User: This nanobody covers a patch of helices and neighbouring loops on a carrier domain-containing protein from Eisenbergiella, possibly shown as a single domain.

Target: MMEKNIEKKVFNIFNKFVSGDRLDLLWNKERDSCLTSEIWGFSALDMLVLYFEIEKEFNIKAESYMVLEYGFSTVNKILRILQGGEVKG

Starting nanobody: QVQLVESGGGSVQPGGSLRLSCVVSGYTSSIATMGWFRQVPGKGLEWVSGIIWSDGSAYYADSVKGRFTISQDNAKNTVYLQMNSLKPEDTAMYYCAAKQKGWVEEGRSDYWGKGTQVTVSS

Reply: All structures and binding outcomes here are computed predictions, not measurements. Numbering is sequential along each chain, without an antibody scheme. Each trial mutates the incumbent, the best nanobody so far, and is compared with it.

User: Is the variant with isoleucine in place of Thr33 and arginine in place of Gly102 predicted to be worse at binding?

Reply: Yes, far worse by prediction, with no reliable pose. In the incumbent, Thr33 rests against the target's Phe17, Leu45 and Val49 and hydrogen-bonds to Asp46, a bond isoleucine's side chain cannot make. Gly102 bonds backbone to backbone with target Phe17, where arginine may not fit.

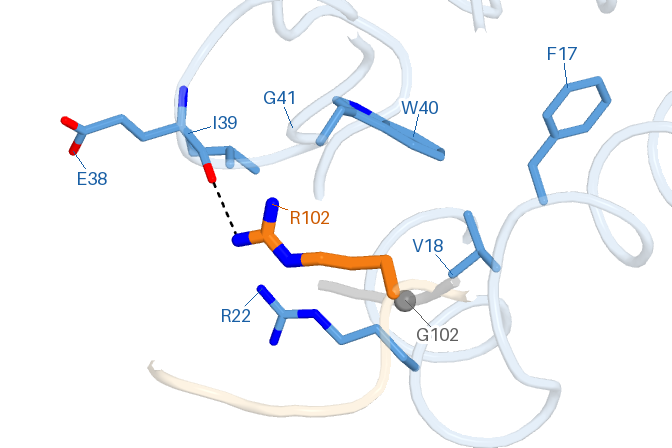
Arginine in place of Gly102 near target Phe17, Val18 and Trp40, with old side chains gray, new ones orange and target residues blue. Here and below, any dashes link polar atoms that lie close in one sampled model; the text counts only contacts that most of the models share.

User: What happens with valine in place of Ile52 and methionine in place of Gly102?

Reply: Predicted binding weakens, and the pose is uncertain. Ile52 lies against the target's Lys16, Val49 and Glu53, and valine may be too short to reach all three. Methionine could also crowd the CDR3 backbone.

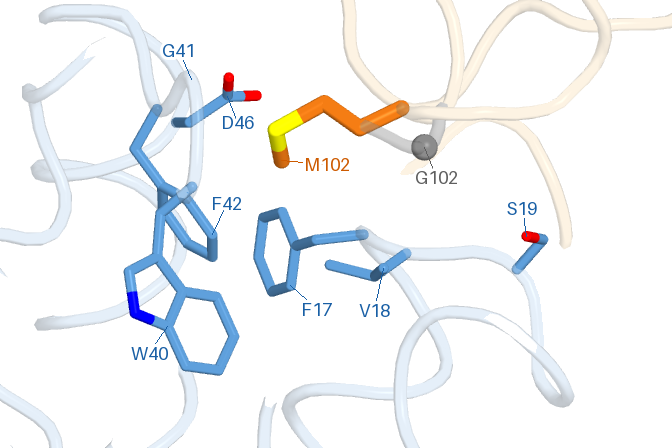
Methionine in place of Gly102 near target Phe17, Val18 and Ser19.

User: Rate leucine in place of Ala32 and proline in place of Gly102 for predicted affinity.

Reply: Strongly negative, most likely, with no dependable pose. Ala32 already touches target Phe17, so leucine may be too large. Proline restricts the backbone and lacks an amide hydrogen, which could disrupt the bond to Phe17.

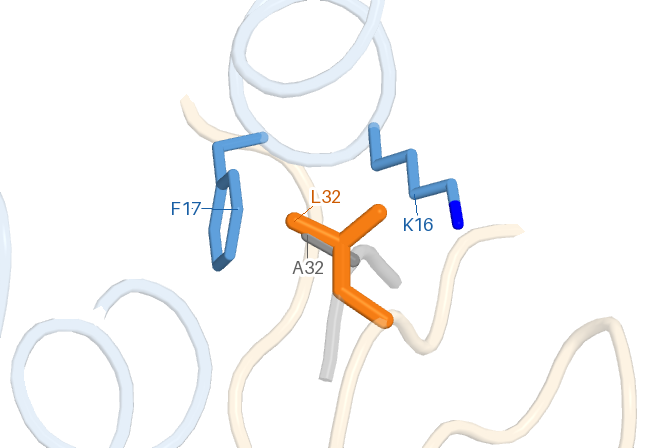
Leucine in place of Ala32 beside target Lys16 and Phe17.

User: Would serine in place of Asp55 and proline in place of Gly102 be expected to raise or lower binding?

Reply: Lower it greatly, the prediction says, again without a settled pose. Serine gives up Asp55's salt bridge to target Lys16, though it also removes a like charge near Glu53. Proline remains a suspect, but neither mutation is isolated.

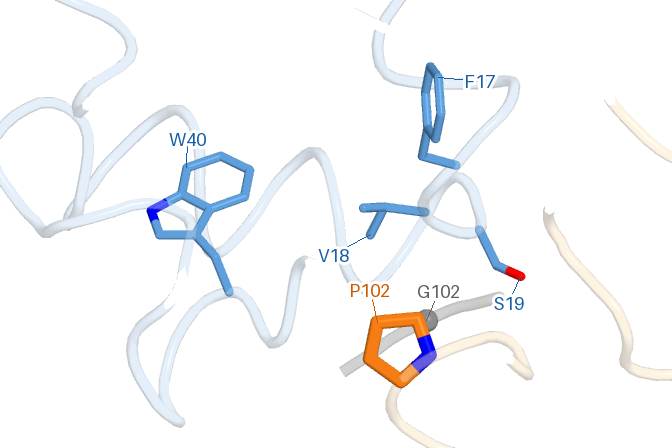
Proline in place of Gly102 near target Phe17, Val18 and Ser19.

User: Would you expect tryptophan in place of Tyr59 and alanine in place of Val104 to loosen the hold?

Reply: Yes, the predicted hold is far looser, and the pose is unclear. Tyr59 covers the target's Val49, Phe52 and Glu53 and hydrogen-bonds to Glu53 and Lys56. Tryptophan is bulkier and lacks its hydroxyl. Val104 has no stable contact to lose.

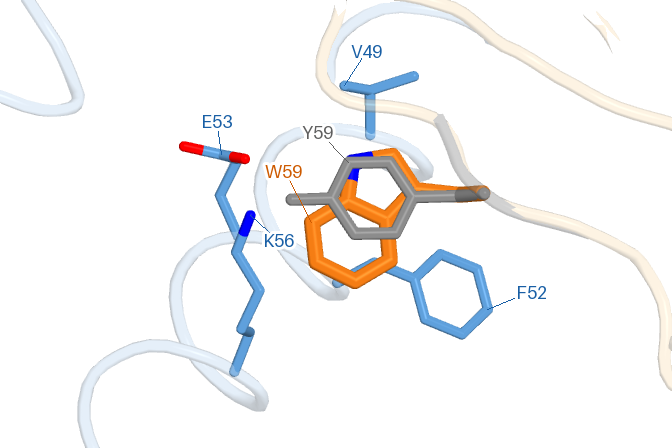
Tryptophan in place of Tyr59, overlaid on the earlier pose, near target Val49, Phe52, Glu53 and Lys56.

User: Is predicted binding worse with proline in place of Tyr59 and methionine in place of Trp103?

Reply: Yes, it is predicted to be much worse, with no trustworthy pose. Proline discards Tyr59's ring and hydroxyl and may distort the strand. Methionine replaces the ring that leans on target Arg22.

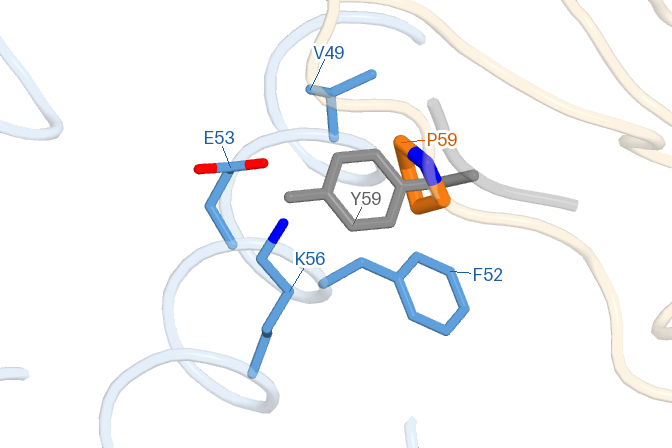
Proline in place of Tyr59 near target Val49, Phe52, Glu53 and Lys56.

User: What happens with phenylalanine in place of Met34 and aspartate in place of Gly35?

Reply: Modelled binding drops sharply, and no clear pose emerges. Both original residues only graze target Leu45. Aspartate may bury a charge beside that hydrophobic side chain, while phenylalanine could strain the nanobody's core.

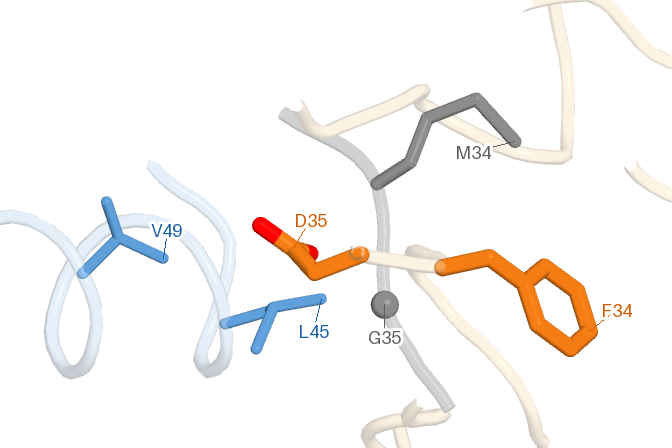
Phenylalanine in place of Met34 and aspartate in place of Gly35 near target Leu45 and Val49.

User: How do alanine in place of Val104 and lysine in place of Arg108 rate?

Reply: Positive for predicted affinity, and this becomes the incumbent. Neither position had a steady contact. Now Ala104 brushes target Glu38, Lys108 still has none, and the binder's Lys101 gains contact with target Lys16. These small shifts do not clearly explain the gain.

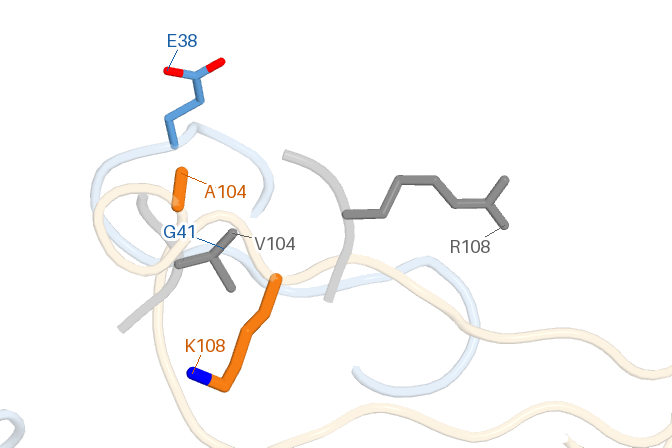
Alanine in place of Val104 and lysine in place of Arg108 near target Glu38 and Gly41.

User: Would serine in place of Lys99 and glycine in place of Trp103 be expected to raise or lower binding?

Reply: Raise it greatly, by prediction, so both carry forward. Lys99's salt bridge to target Asp46 and bond to Gly41 give way to a serine hydrogen bond with Ser43. Gly103 only skims target Ser19 and Arg22. Meanwhile, the binder's Lys108 reaches the target's Phe17 backbone, Gly41 and Phe42, and pairs with Asp46. Removing two large side chains may let it settle in.

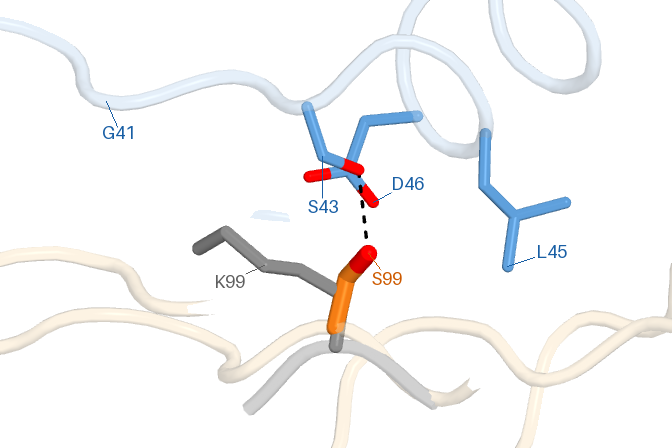
Serine in place of Lys99 near target Gly41, Ser43 and Asp46.

User: Are lysine in place of Ile52 and tyrosine in place of Ser57 expected to loosen the hold?

Reply: Yes, drastically in the model, which finds no convincing pose. Lysine brings a charge to Ile52's spot beside target Val49 and Lys16. Ser57 only just reaches target Glu53 and Lys56, and tyrosine may crowd them.

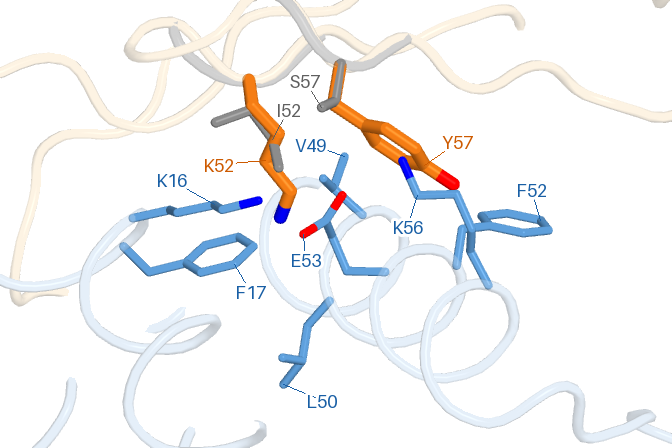
Lysine in place of Ile52 and tyrosine in place of Ser57, overlaid on the earlier pose, near target Lys16, Val49, Glu53 and Lys56.

User: Is the variant with histidine in place of Ile52 and tyrosine in place of Ser99 predicted to be a worse binder?

Reply: Yes, far worse by prediction, and its pose is unresolved. Histidine's polar ring may suit target Val49 poorly. Tyrosine could overfill the space where Ser99 bonds to target Ser43.

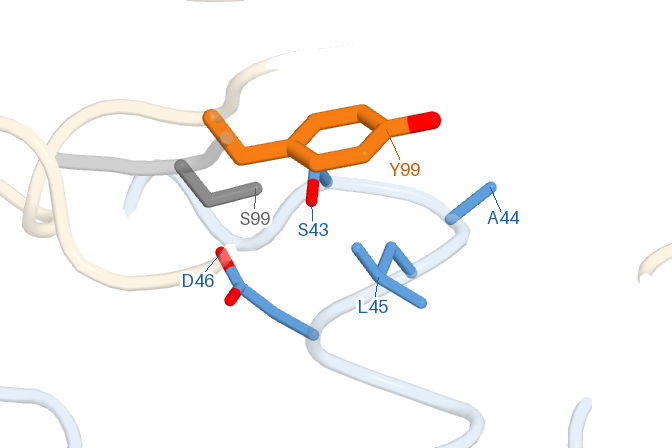
Tyrosine in place of Ser99 near target Ser43, Leu45 and Asp46.

User: What happens with asparagine in place of Gly103 and tyrosine in place of Lys108?

Reply: Binding is expected to weaken. Tyr108 lies along the target's Gly41, Phe42 and Ser43 but loses lysine's bonds to Asp46 and the Phe17 backbone, suggesting the charged tip matters. Asn103 just grazes target Arg22, and the binder's Lys101 loses target Asn15 and Lys16.

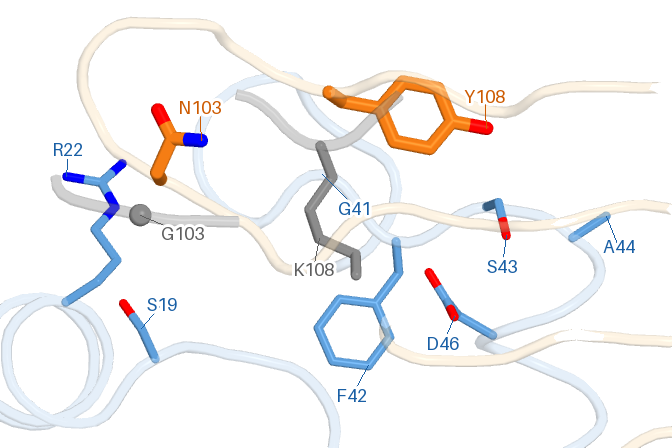
Asparagine in place of Gly103 and tyrosine in place of Lys108 near target Arg22, Gly41, Phe42 and Asp46.

User: Rate tryptophan in place of Tyr59 and leucine in place of Ala97.

Reply: Negative for predicted affinity. Trp59 keeps the hydrogen bond to target Glu53 but loses the one to Lys56 and the contact with Val49. Leu97 meets target Leu45 more fully than alanine does, but the binder's Lys108 loses Phe17 and Gly41 on the target.

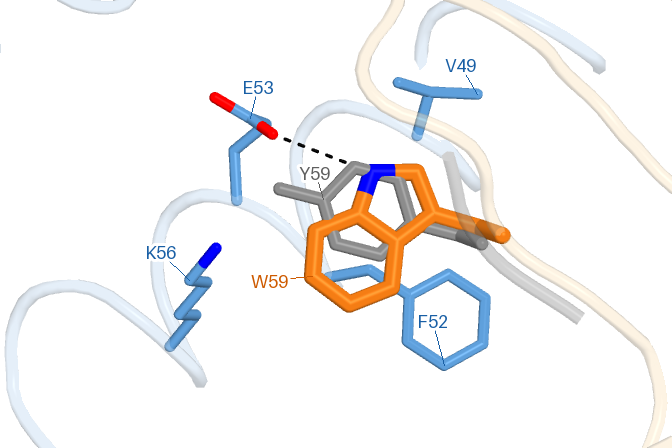
Tryptophan in place of Tyr59 near target Val49, Phe52, Glu53 and Lys56.

User: Would valine in place of Met34 and asparagine in place of Asp110 be expected to raise or lower binding?

Reply: Raise it, by prediction, making this the incumbent. The contacts do not show why: position 34 still grazes target Leu45, and 110 still rests on Ser43. Shedding a negative charge in the neighbourhood of target Asp46 might help, but neither mutation is isolated.

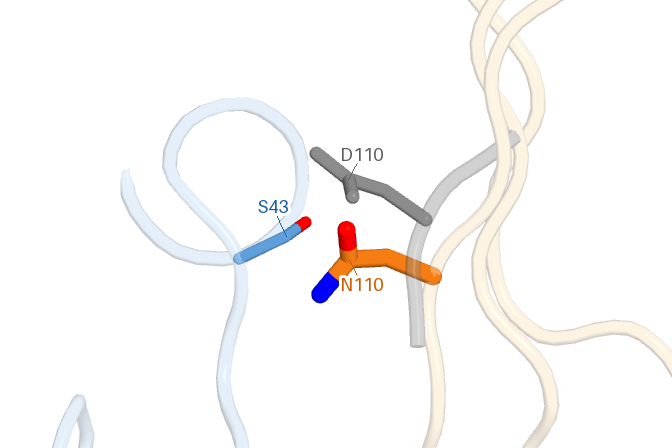
Asparagine in place of Asp110 beside target Ser43.

User: Would you expect aspartate in place of Ile52 and glutamine in place of Lys101 to loosen the hold?

Reply: Yes, severely by prediction, leaving no credible pose. Aspartate puts a negative charge near target Glu53 and hydrophobic Val49. Lys101 runs along the target from Lys16 to Ser19, bonding to the backbones of Asn15 and Ser19, and shorter, neutral glutamine may not reproduce that.

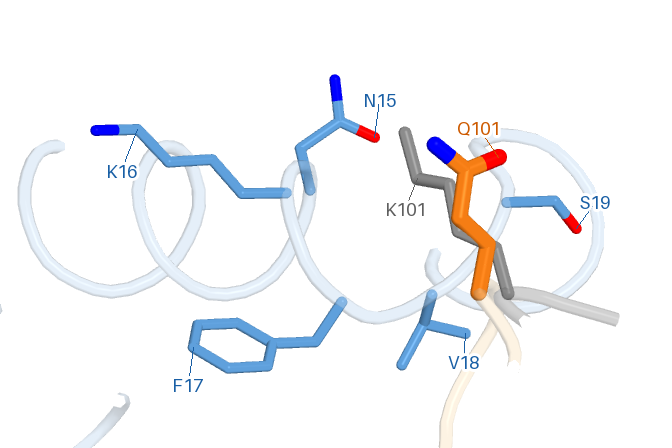
Glutamine in place of Lys101, overlaid on the earlier pose, beside target Asn15 through Ser19.

User: Is modelled binding worse with isoleucine in place of Gly35 and valine in place of Ile52?

Reply: Yes, the prediction is far worse. Ile35 gains contact with the target's Leu45 and Val49, but the binder's Thr33 loses Leu45 and its bond to Asp46, and Val52 no longer reaches Val49. The added bulk seems to displace a useful neighbour.

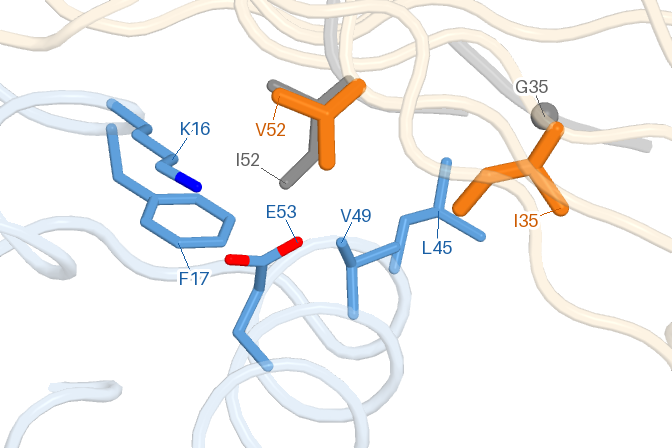
Isoleucine in place of Gly35 and valine in place of Ile52 near target Leu45, Val49 and Glu53.

User: What happens with tryptophan in place of Tyr59 and glutamine in place of Glu106?

Reply: Predicted binding weakens. Trp59 again gives up target Val49 and the hydrogen bond to Lys56, while position 106 brushes target Arg22 either way. Three losses with different partner mutations suggest tyrosine fits better.

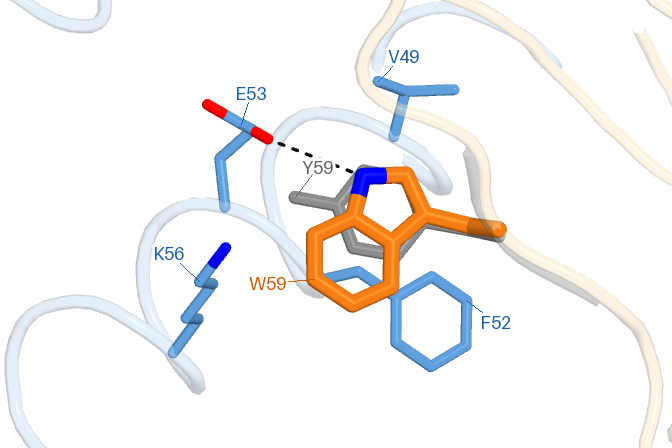
Tryptophan in place of Tyr59 facing target Val49, Phe52, Glu53 and Lys56.

User: How do alanine in place of Gly102 and asparagine in place of Gly103 rate?

Reply: Negative for computed affinity. Ala102 adds backbone bonds to target Phe17 and Ser19, while Asn103 gains nothing. However, the binder's Ala32 loses Phe17, Lys101 its backbone bond with Ser19, and Asn110 its contact with Ser43. The loop may need glycine's flexibility to satisfy these together.

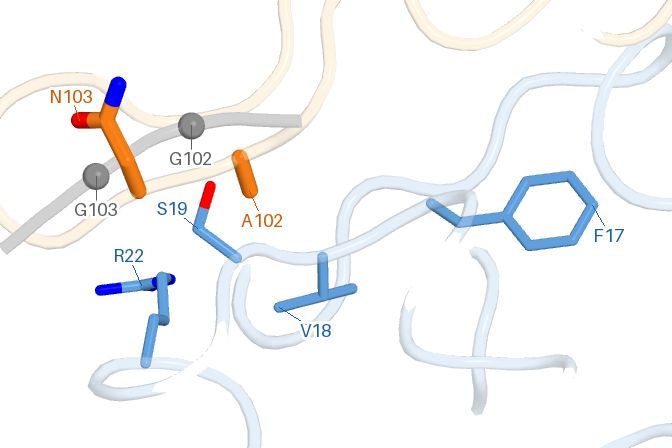
Alanine in place of Gly102 and asparagine in place of Gly103 near target Phe17, Ser19 and Arg22.

User: Would proline in place of Ser54 and glutamate in place of Ser57 be expected to raise or lower binding?

Reply: Lower it, the prediction says. Glu57 forms a salt bridge with target Lys56, but the binder's Tyr59 loses its bond to that lysine. Pro54 loses serine's light touch on target Lys16, and the binder's Asp55 loses its salt bridge there. The new ion pair apparently fails to compensate.

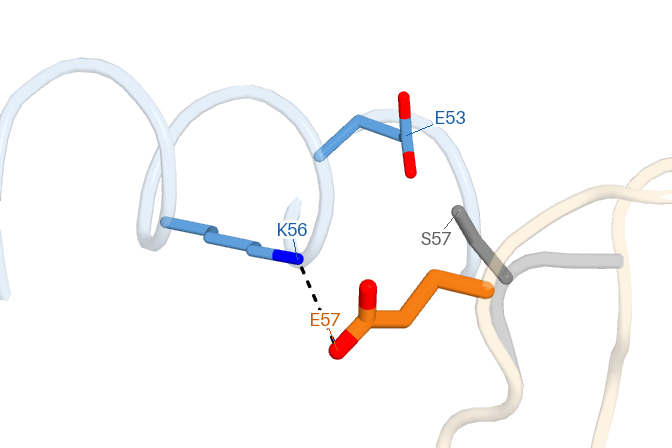
Glutamate in place of Ser57 near target Glu53 and Lys56.

User: Which design is best overall?

Reply: The one carrying Val34, Ser99, Gly103, Ala104, Lys108 and Asn110. It is predicted to bind far better than the start, with a confidently modelled interface.

Its sequence: QVQLVESGGGSVQPGGSLRLSCVVSGYTSSIATVGWFRQVPGKGLEWVSGIIWSDGSAYYADSVKGRFTISQDNAKNTVYLQMNSLKPEDTAMYYCAASQKGGAEEGKSNYWGKGTQVTVSS

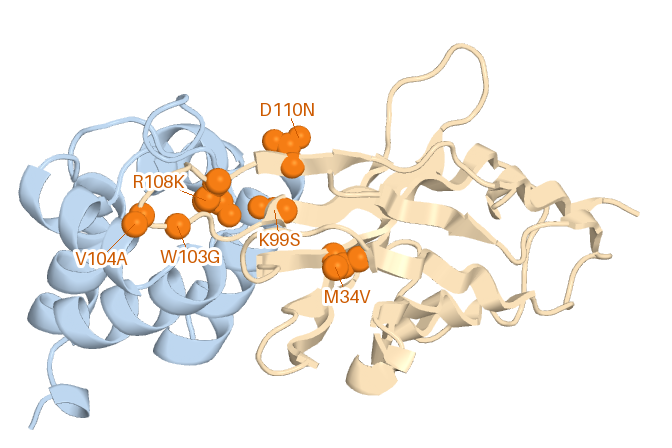
The final complex, with the target pale blue, the binder pale orange and side chains that differ from the start as orange spheres.

User: What does this target want from a binder?

Reply: The predictions favor hydrophobic cover for the target's Phe17, Leu45, Leu48, Val49 and Phe52, supplied by the binder's Ala32, Thr33, Phe37, Trp47, Ile52 and Tyr59. They also favor well-placed polar partners: Thr33, Ser99 and Lys108 for target Asp46, Asp55 for Lys16, and Tyr59's hydroxyl for Glu53 and Lys56.

In CDR3, they favor long lysines at 101 and 108 that reach the target's backbone, with small residues at 99 and 102 to 104. They disfavor bulk or charge at 35, shorter or polar residues at 52, replacing Tyr59, and new contacts that displace existing ones. Since mutations come in pairs, each single-position preference remains an inference.